# Editing a helical minibinder against an HPr domain

A lone tyrosine sits on a strand of this binding site, the only aromatic residue on a surface rich in arginines. The target is an HPr domain-containing protein from unclassified Candidatus Rokubacteria, possibly just one domain of it, and the binder is an 89-residue minibinder. Every verdict on binding is a prediction drawn from a modeled interface, so neither structures nor outcomes are measured.

Target sequence: MTARELVVPAPPEDVLPRAALALRRLGARLTRYDAGEGALEARAGRRVLPVVVRLRAVAEGSATRVTIASDTRDWRAIVRQLAAELVGAEWT

Starting binder: MLSFEELKAEGLQIFVDALELIEGENLSPEERAERIKEIIKEKYGKRVKEIMKELRELVKSGTISPSDLKDFKEQQHRLFVSERRRRAQ

Structure prediction before any mutation:
């Protein structure tokens, strides 16, 4: 399992839609969303053995701690790309 | 039949699909919010109605509460509010 953690200067309600857009652009389809728990899941790849990317967004004051994980090492690049997109985004 | 979390994901998917369709348009934040509403109504209106029907069935069966449905609608509305305030790059 591949995981990344970062802090972004925005509340979870702004982070989750931006992460969803980034996941869509990376070719993933959203499969679960829970704003209250800050949870987002997406899958991509083969229909029989899809790879799942999981994101948790937890408020830390006015910022968000984001954890991004994947079920397999094959998605290490996607986890890094999603993290990079969130770091590079213009918040506010 | 989709779960509540899957229906919420479908709603967010529609929103980000609409966001992608306006990529490259030189729109102000307010124009973007209104354009997204237009696209969702025109291109995804049938799917939105299906999602709402499924949510109402979940309320009727007791799987979710009427308050959960209200919260879903509020969360969807906040996506447009957030986009209206967001500065484009």
């Amino acid at each position: 399992m591949t995981a990344r953690e970062l802090v972004v200067p925005a509340p979870p309600e702004d982070v989750l839609p931006r992460a969803a857009l980034a996941l869509r652009r990376l070719g993933a389809r959203l499969t679960r969303y829970d704003a209250g728990e800050g949870a987002l899941e997406a899958r991509a790849g083969r229909r029989v053995l899809p790879v799942v990317v999981r994101l948790r967004a937890v408020a830390e004051g006015s910022a968000t701690r984001v954890t991004i994980a994947s079920d397999t090492r094959d998605w290490r690049a996607i986890v890094r790309q999603l993290a990079a997109e969130l770091v590079g985004a213009e918040w506010t | 039949m989709l779960s509540f979390e899957e229906l919420k994901a479908e709603g967010l998917q529609i929103f980000v699909d609409a966001l992608e369709l306006i990529e490259g348009e030189n729109l102000s934040p307010e124009e973007r919010a209104e354009r997204i509403k237009e696209i969702i109504k025109e291109k995804y209106g049938k799917r939105v109605k299906e999602i709402m029907k499924e949510l109402r069935e979940l309320v009727k069966s007791g799987t979710i509460s009427p308050s959960d449905l209200k919260d879903f609608k509020e969360q969807q509305h906040r996506l447009f509010v957030s986009e209206r305030r967001r500065r484009a790059q």

The binder's helix 1 lies across the target's strand from Arg29 to Tyr33 and its helix from Pro17 to Arg25. Binder helix 3 reaches target Asp14, Pro17 and Ala35. Edits always refer to the binder, and each candidate is made from and compared with the baseline, the best design so far.

## 1. Glu23Ala/Arg78Asn

Problem: What follows when Glu23Ala/Arg78Asn removes a charge from each of helices 1 and 3?

Solution: Predicted affinity falls, and the starting design remains the baseline. Binder Glu23 forms a salt bridge with target Arg25, whereas alanine only grazes target Leu21. Position 78 trades a faint contact with target Glu13 for one with Ala35. The lost bridge is a plausible cause, but the binder also adopts a different pose, and neither edit is tested alone.

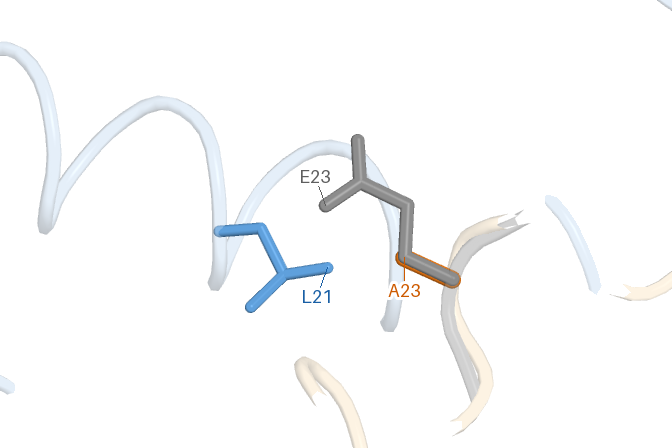
Glu23Ala near target Leu21, with the old binder laid onto the new pose, the old side chain gray, the new one orange and the target blue. Dashes in these pictures mark polar contacts in a single prediction; the discussion ignores those that don't recur across predictions.

## 2. Lys8Arg/Glu10Asp

Problem: Lys8Arg/Glu10Asp changes two helix 1 side chains while preserving their charges. How does it fare?

Solution: The candidate is far less likely to bind, by the model, and is dropped. Binder Lys8 rests against target Tyr33 and pairs with target Asp34, while binder Glu10 pairs with target Arg29. Neither replacement keeps a lasting contact. The pose shifts, and binder Glu5 loses its backbone hydrogen bond to target Tyr33. Reach and shape appear to matter as well as charge.

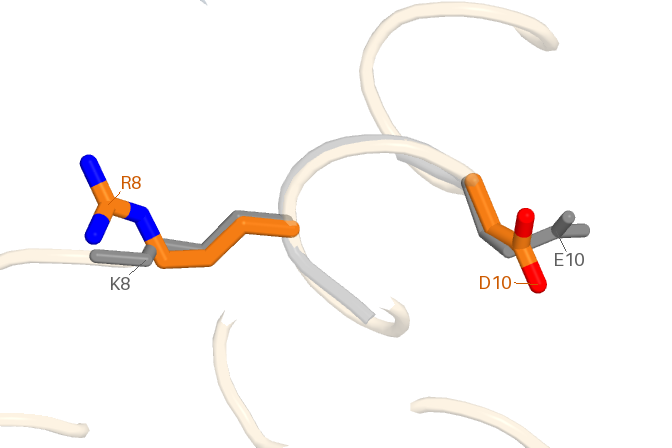
Lys8Arg/Glu10Asp, with the old binder laid onto the new pose and no target residue near enough to draw.

## 3. Glu20Asp/Leu79Ala

Problem: What is the effect of shortening side chains on helices 1 and 3 with Glu20Asp/Leu79Ala?

Solution: The pair is predicted to be strongly deleterious. In the baseline, which stands, binder Glu20 lies along target Arg24 and bridges to Arg25, and binder Leu79 covers target Pro17. The candidate cannot be placed reliably, so it is only an inference that the shorter side chains fail to reach these partners.

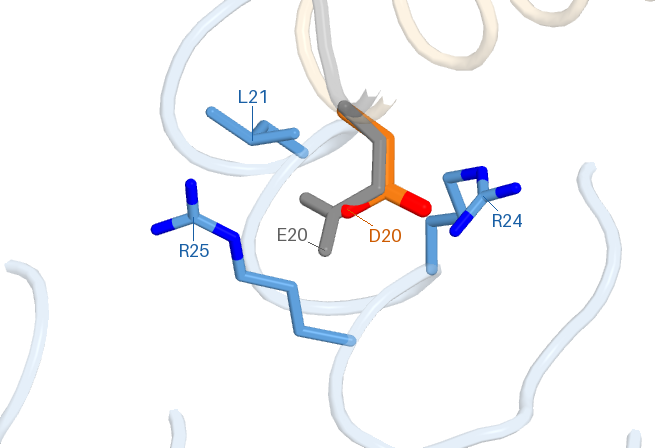
Glu20Asp laid onto the earlier pose, beside target Leu21, Arg24 and Arg25.

## 4. Lys8Asn/Asp17Leu

Problem: Lys8Asn/Asp17Leu takes a base and an acid off helix 1. Which way does the prediction move?

Solution: Predicted affinity falls sharply, so neither edit is kept. Binder Asn8 still touches target Tyr33 but lacks the salt bridge to Asp34. Binder Leu17 leans on target Arg24 without offering it a countercharge. A new bridge from binder Glu20 to that arginine apparently does not make up the difference.

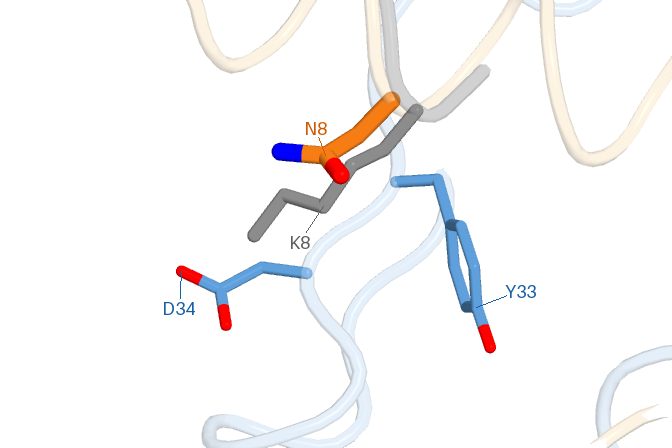
Lys8Asn with target Tyr33 and Asp34.

## 5. Glu6Ser/Asp17Trp

Problem: How does helix 1 respond when Glu6Ser/Asp17Trp swaps two acids for a small polar residue and a large aromatic one?

Solution: By the model, binding becomes much less likely, and the baseline holds. Position 6 only brushes target Thr31, before and after. Binder Trp17 lies against target Arg24 in place of the salt bridge, and binder Glu10 loses its bridge to target Arg29. Aromatic rings can stack on arginine, but here a carboxylate seems the better partner.

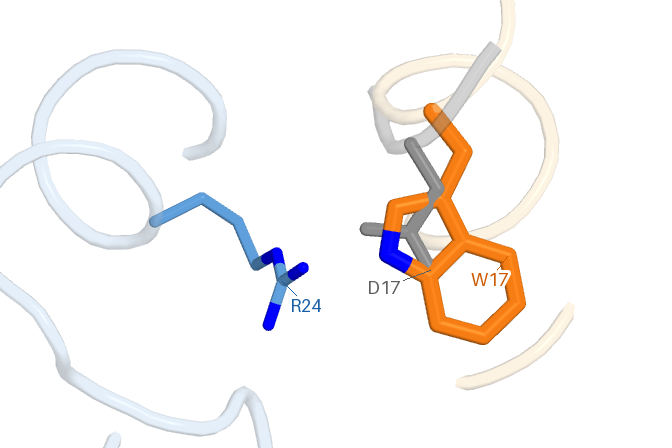
Asp17Trp with target Arg24.

## 6. Ala9Lys/Gln13Lys

Problem: Ala9Lys/Gln13Lys places lysines on successive turns of helix 1. What results?

Solution: The edits are predicted to be deleterious and are set aside. Binder Ala9 fits against target Leu30, Thr31 and Arg32, and binder Gln13 hydrogen-bonds to the backbone of target Leu30. In the candidate's different pose, Lys9 sits near target Arg29 and Lys13 hardly reaches target Arg24. Crowding at the strand and repulsion between positive charges may both contribute.

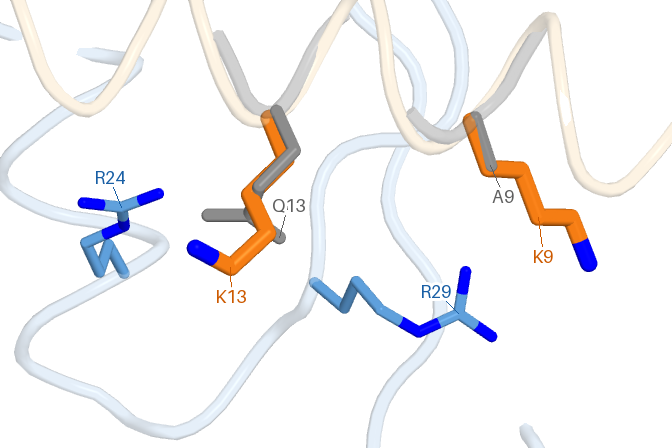
Ala9Lys/Gln13Lys near target Arg24 and Arg29, with the old binder laid onto the new pose.

## 7. Ala9Lys/Glu20Phe

Problem: What happens with Ala9Lys/Glu20Phe, which combines lysine with an aromatic ring farther along helix 1?

Solution: Predicted affinity falls steeply, leaving the baseline in place. No dependable pose emerges. The edits remove both the small side chain that fits the target strand and the acid that pairs with target Arg25, and either loss could be responsible.

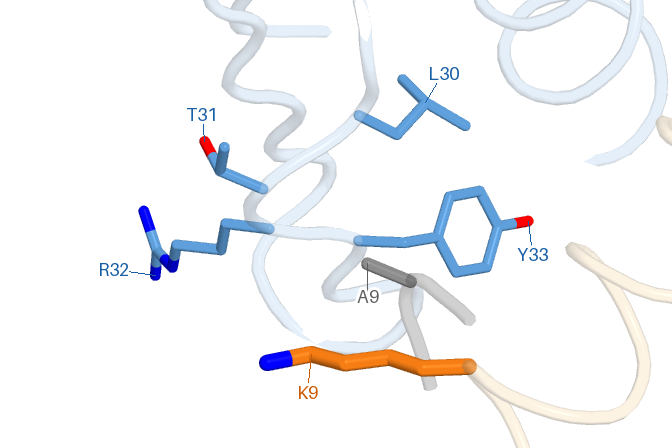
Ala9Lys with target Leu30, Thr31, Arg32 and Tyr33.

## 8. Glu6Asp/Val16Tyr

Problem: Glu6Asp/Val16Tyr shortens one helix 1 side chain and enlarges another. How does it compare?

Solution: It is far less likely to bind, by the model, and is discarded. Binder Glu6 is peripheral, but Val16 nestles among target Ala20, Leu21 and Arg24. Tyrosine may be too large for that space, although the candidate has no trustworthy pose in which to check.

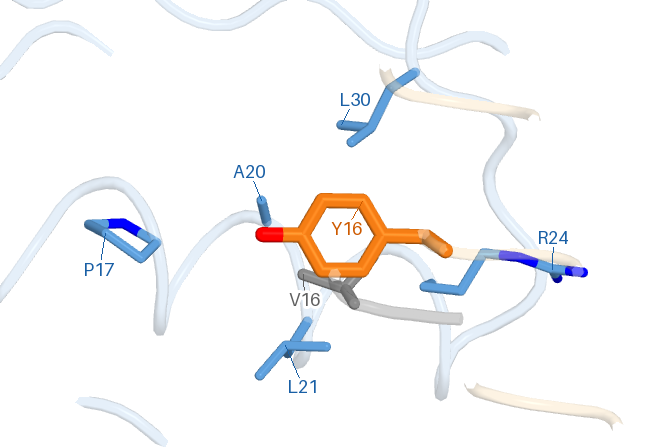
Val16Tyr with target Pro17, Ala20, Leu21, Arg24 and Leu30.

## 9. Leu12Phe/Glu20Lys

Problem: What comes of adding a ring and reversing a charge on helix 1 with Leu12Phe/Glu20Lys?

Solution: The combination is predicted to be highly deleterious and is not kept. Binder Leu12 touches target Pro17, Ala20, Leu30 and Tyr33, spanning helix and strand. In a shifted pose, phenylalanine meets only the strand, at Thr31, Arg32 and Tyr33. Binder Lys20 gives up target Arg24 and Arg25, which probably repel it, and just skims Leu21.

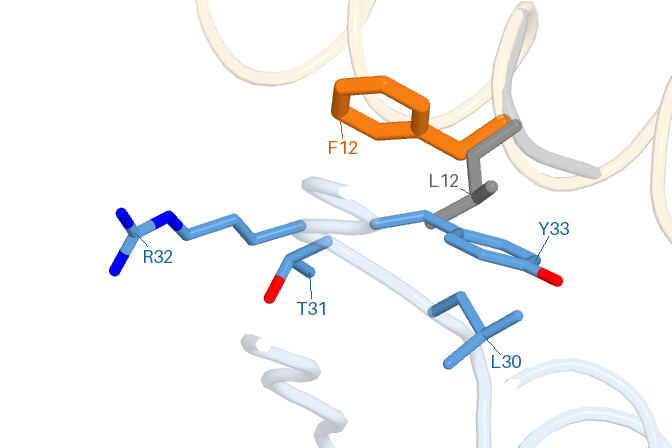
Leu12Phe by target Leu30, Thr31, Arg32 and Tyr33, with the old binder laid onto the new pose.

## 10. Gln75Asp/Glu83His

Problem: Gln75Asp/Glu83His adds an acid at one point on helix 3 and removes one at another. What results?

Solution: Predicted affinity rises, and this candidate becomes the baseline. Position 75 moves from target Ala35 to Tyr33. Binder His83 settles against target Leu21, where glutamate has no lasting contact, and a mostly neutral ring plausibly suits that nonpolar surface.

Helix 1 adjusts too. Binder Glu5 gains a salt bridge to target Arg32 and binder Asp17 gains one to target Arg29, while binder Lys8 trades its bridge with target Asp34 for a hydrogen bond to the Tyr33 backbone. Neither edit can be credited alone.

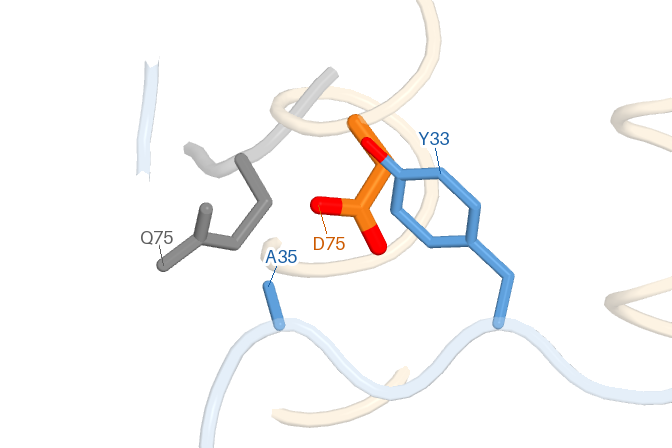
Gln75Asp with target Tyr33 and Ala35.

## 11. Gly11Ala/Pro66Glu

Problem: What does Gly11Ala/Pro66Glu do by replacing a glycine in helix 1 and a proline in helix 3?

Solution: It makes binding less likely, by the model, so the baseline stays. Neither position has a persistent target contact before or after, and local contacts do not explain the result. The pose is different, perhaps through an effect on the binder's own fold.

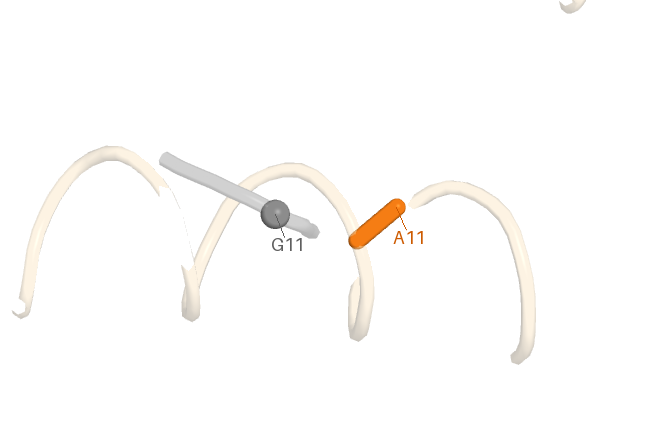
Gly11Ala, with no target residue near enough to draw.

## 12. Ser82Glu/His83Glu

Problem: Ser82Glu/His83Glu puts adjacent acids on helix 3. How does it fare?

Solution: Predicted affinity falls a long way, and the edits are dropped. In the baseline, binder Ser82 rests on target Pro17 and binder His83 on target Leu21. The candidate finds no convincing placement. Charged side chains probably suit this nonpolar patch poorly, even with arginines nearby.

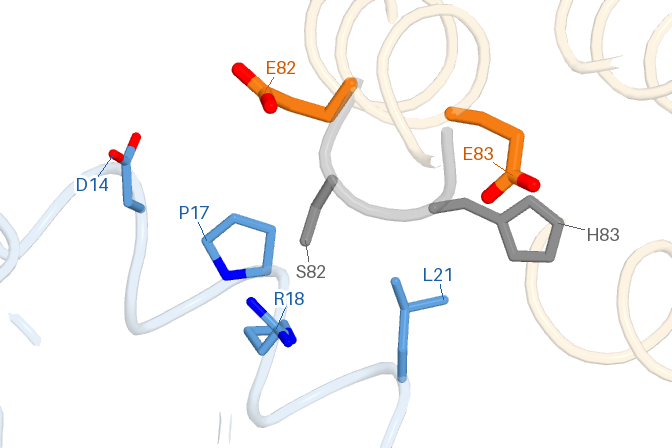
Ser82Glu/His83Glu laid onto the earlier pose, beside target Asp14, Pro17, Arg18 and Leu21.

## 13. Ala9Lys/Ser82Glu

Problem: What follows when Ala9Lys/Ser82Glu gives helices 1 and 3 opposite new charges?

Solution: The pair is predicted to be severely deleterious, and the baseline is unchanged. The binder docks differently. Position 9 leaves target Leu30 and Thr31 for a glancing contact with Arg29, and position 82 leaves target Pro17 for the fringe of Ala35 and Gly36. Long, charged residues may prevent the close approach that small ones allow.

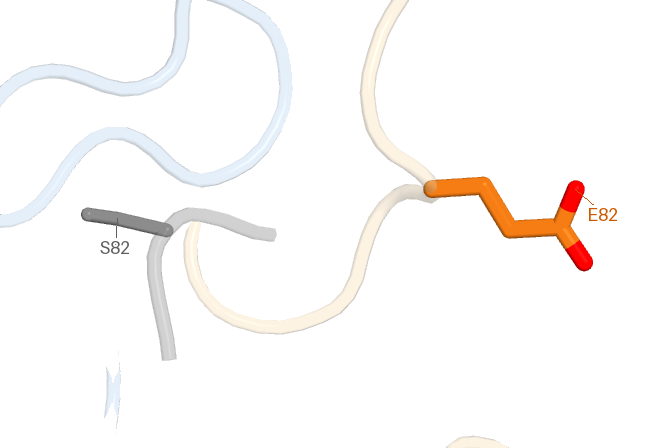
Ser82Glu, with the old binder laid onto the new pose and no target residue near enough to draw.

## 14. Glu20Trp/Asp75Met

Problem: Glu20Trp/Asp75Met exchanges acids on helices 1 and 3 for hydrophobic residues. What is the verdict?

Solution: By the model, this candidate is much less likely to bind, and it goes no further. Binder Glu20 lies against target Arg24 in the baseline, and binder Asp75 against target Tyr33. Added bulk or lost negative charge could be at fault, but there is no reliable pose to distinguish them.

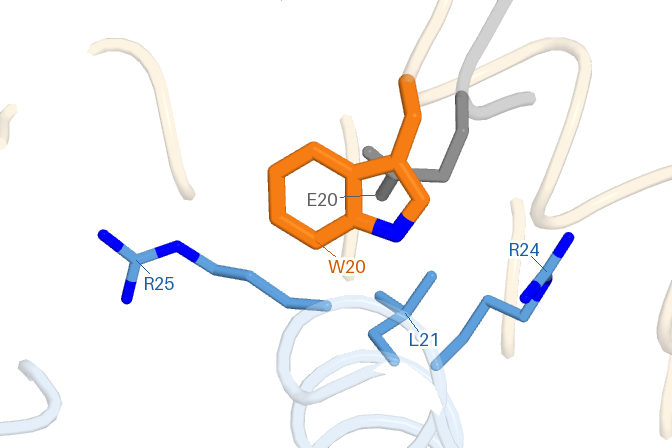
Glu20Trp with target Leu21, Arg24 and Arg25.

## 15. Leu12Thr/Val16Tyr

Problem: How does Leu12Thr/Val16Tyr, which brings hydroxyl groups to the middle of helix 1, affect the prediction?

Solution: Predicted affinity falls greatly, so the baseline keeps Leu12 on target Tyr33 and Val16 on target Leu21 and Arg24. The candidate's placement is uncertain. Both candidates with tyrosine at position 16 fare badly, which suggests limited room, although each carries a second edit.

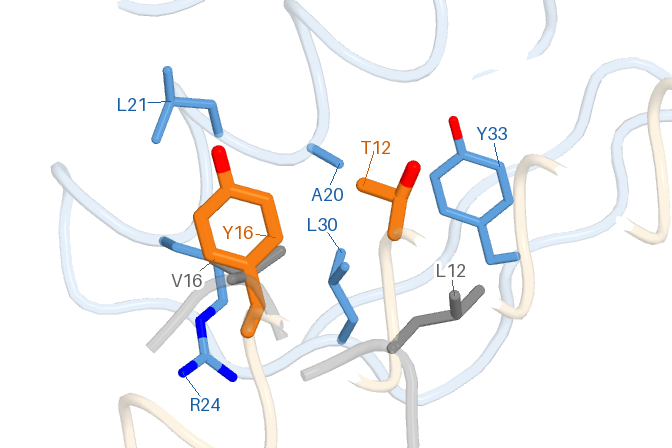
Leu12Thr/Val16Tyr with target Ala20, Leu21, Arg24, Leu30 and Tyr33.

## 16. Glu5Asp/Ser82Val

Problem: Glu5Asp/Ser82Val shortens an acid on helix 1 and adds a branched residue to helix 3. What happens?

Solution: The pair is predicted to be roughly neutral and is not adopted. Binder Asp5 still touches target Arg32 but loses the salt bridge. Binder Val82 meets target Arg18 as well as Pro17, while binder Arg78 slips off that proline. Gains and losses may cancel, or each may matter little.

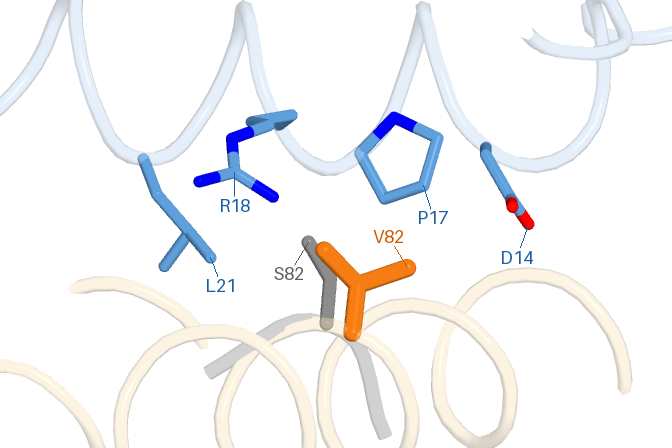
Ser82Val with target Asp14, Pro17, Arg18 and Leu21.

## 17. Ser82Ala/Arg85Lys

Problem: What is the effect of Ser82Ala/Arg85Lys, which removes a hydroxyl and swaps one base for another on helix 3?

Solution: The edits are predicted to be beneficial, and both enter the baseline. Binder Ala82 stays on target Pro17, whereas Lys85 only brushes target Asp14, with which arginine forms a salt bridge. Elsewhere, binder Glu23 regains its bridge to target Arg25, and binder Arg86 comes to rest on target Arg18. Alanine favors helices and may suit the nonpolar proline ring, but its share is not isolated.

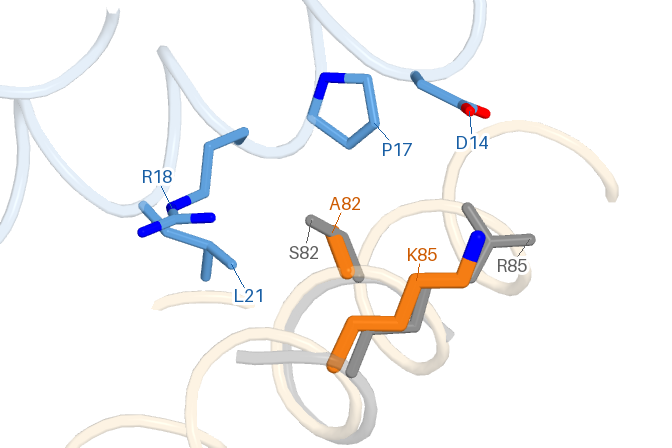
Ser82Ala/Arg85Lys with target Asp14, Pro17, Arg18 and Leu21.

## 18. Asp17Tyr/Gln89Tyr

Problem: Asp17Tyr/Gln89Tyr puts tyrosines on helix 1 and at the binder's C-terminus. How does it compare?

Solution: It is far less likely to bind, by the model, and the baseline stands. Binder Tyr17 touches target Arg24 but forfeits the salt bridges to Arg24 and Arg29. Binder Gln89 hydrogen-bonds to target Arg18 and the Glu90 backbone, whereas tyrosine scarcely reaches target Thr92. The pose shifts, and new packing by binder Leu12 seems unable to replace these polar links.

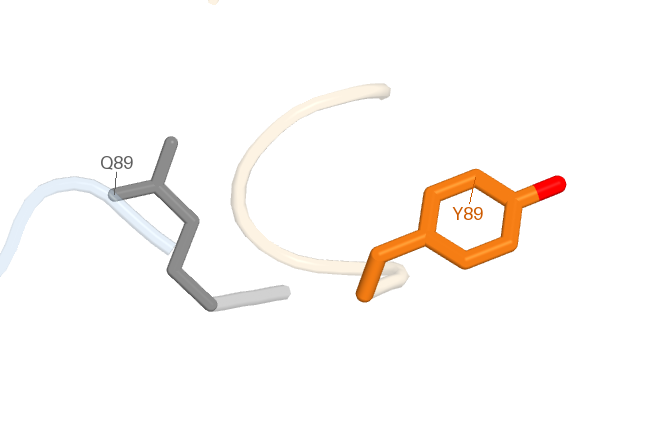
Gln89Tyr, with the old binder laid onto the new pose and no target residue near enough to draw.

## 19. Asp17Trp/Arg78Lys

Problem: What results from Asp17Trp/Arg78Lys, with an indole on helix 1 and a shorter base on helix 3?

Solution: Predicted affinity falls heavily, and neither edit is retained. In the baseline, binder Asp17 pairs with target Arg24 and Arg29, and binder Arg78 lies against target Glu13 and Pro17. The candidate yields no credible pose. Every replacement tried for Asp17 accompanies a large predicted loss, which points to its charge, though none is tested singly.

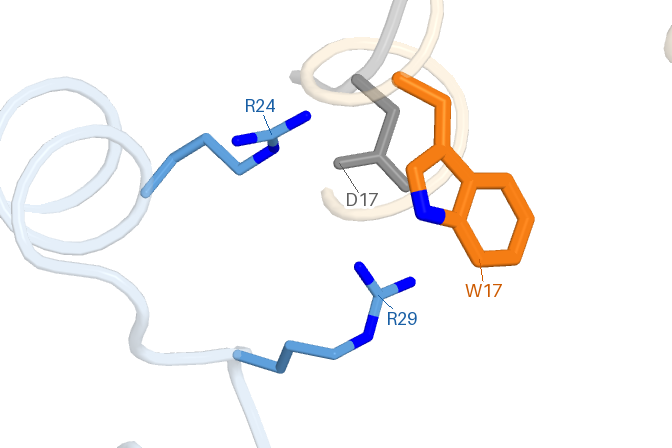
Asp17Trp laid onto the earlier pose, beside target Arg24 and Arg29.

## What this target wants

The best design is candidate 17, which carries Gln75Asp/Ser82Ala/Glu83His/Arg85Lys. By the model, it is far more likely to bind than the starting design, and its interface is predicted with confidence.

Final binder: MLSFEELKAEGLQIFVDALELIEGENLSPEERAERIKEIIKEKYGKRVKEIMKELRELVKSGTISPSDLKDFKEDQHRLFVAHRKRRAQ

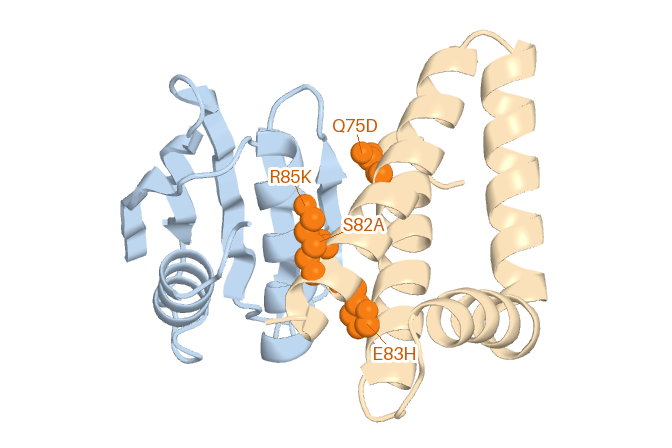
The final complex, with the target pale blue, the binder pale orange and side chains that differ from the start as orange spheres.

The predictions favor acids along binder helix 1, facing the target's arginines: Glu5 for Arg32, Asp17 for Arg24 and Arg29, and Glu20 and Glu23 for Arg25. They also favor a close-fitting center, with a small binder Ala9 against the target strand, an aliphatic Leu12 on target Tyr33 and a compact Val16 on target Leu21 and Arg24. Binder Lys8 and Gln13 supply hydrogen bonds to the strand's backbone.

On binder helix 3, the favored arrangement places Asp75 against target Tyr33, gathers Arg78, Leu79 and a small uncharged residue 82 around target Pro17, and sets His83 on target Leu21. Binder Gln89 adds polar contacts at the tail.

Because the edits come in pairs, these preferences remain inferences. On the binder, the predictions argue against lysine at 9, tyrosine at 16, hydrophobic or aromatic residues in place of the acids at 17 and 20, a positive charge at 20, and glutamate at 82. Even swaps that preserve charge deserve caution, since a salt bridge also depends on reach.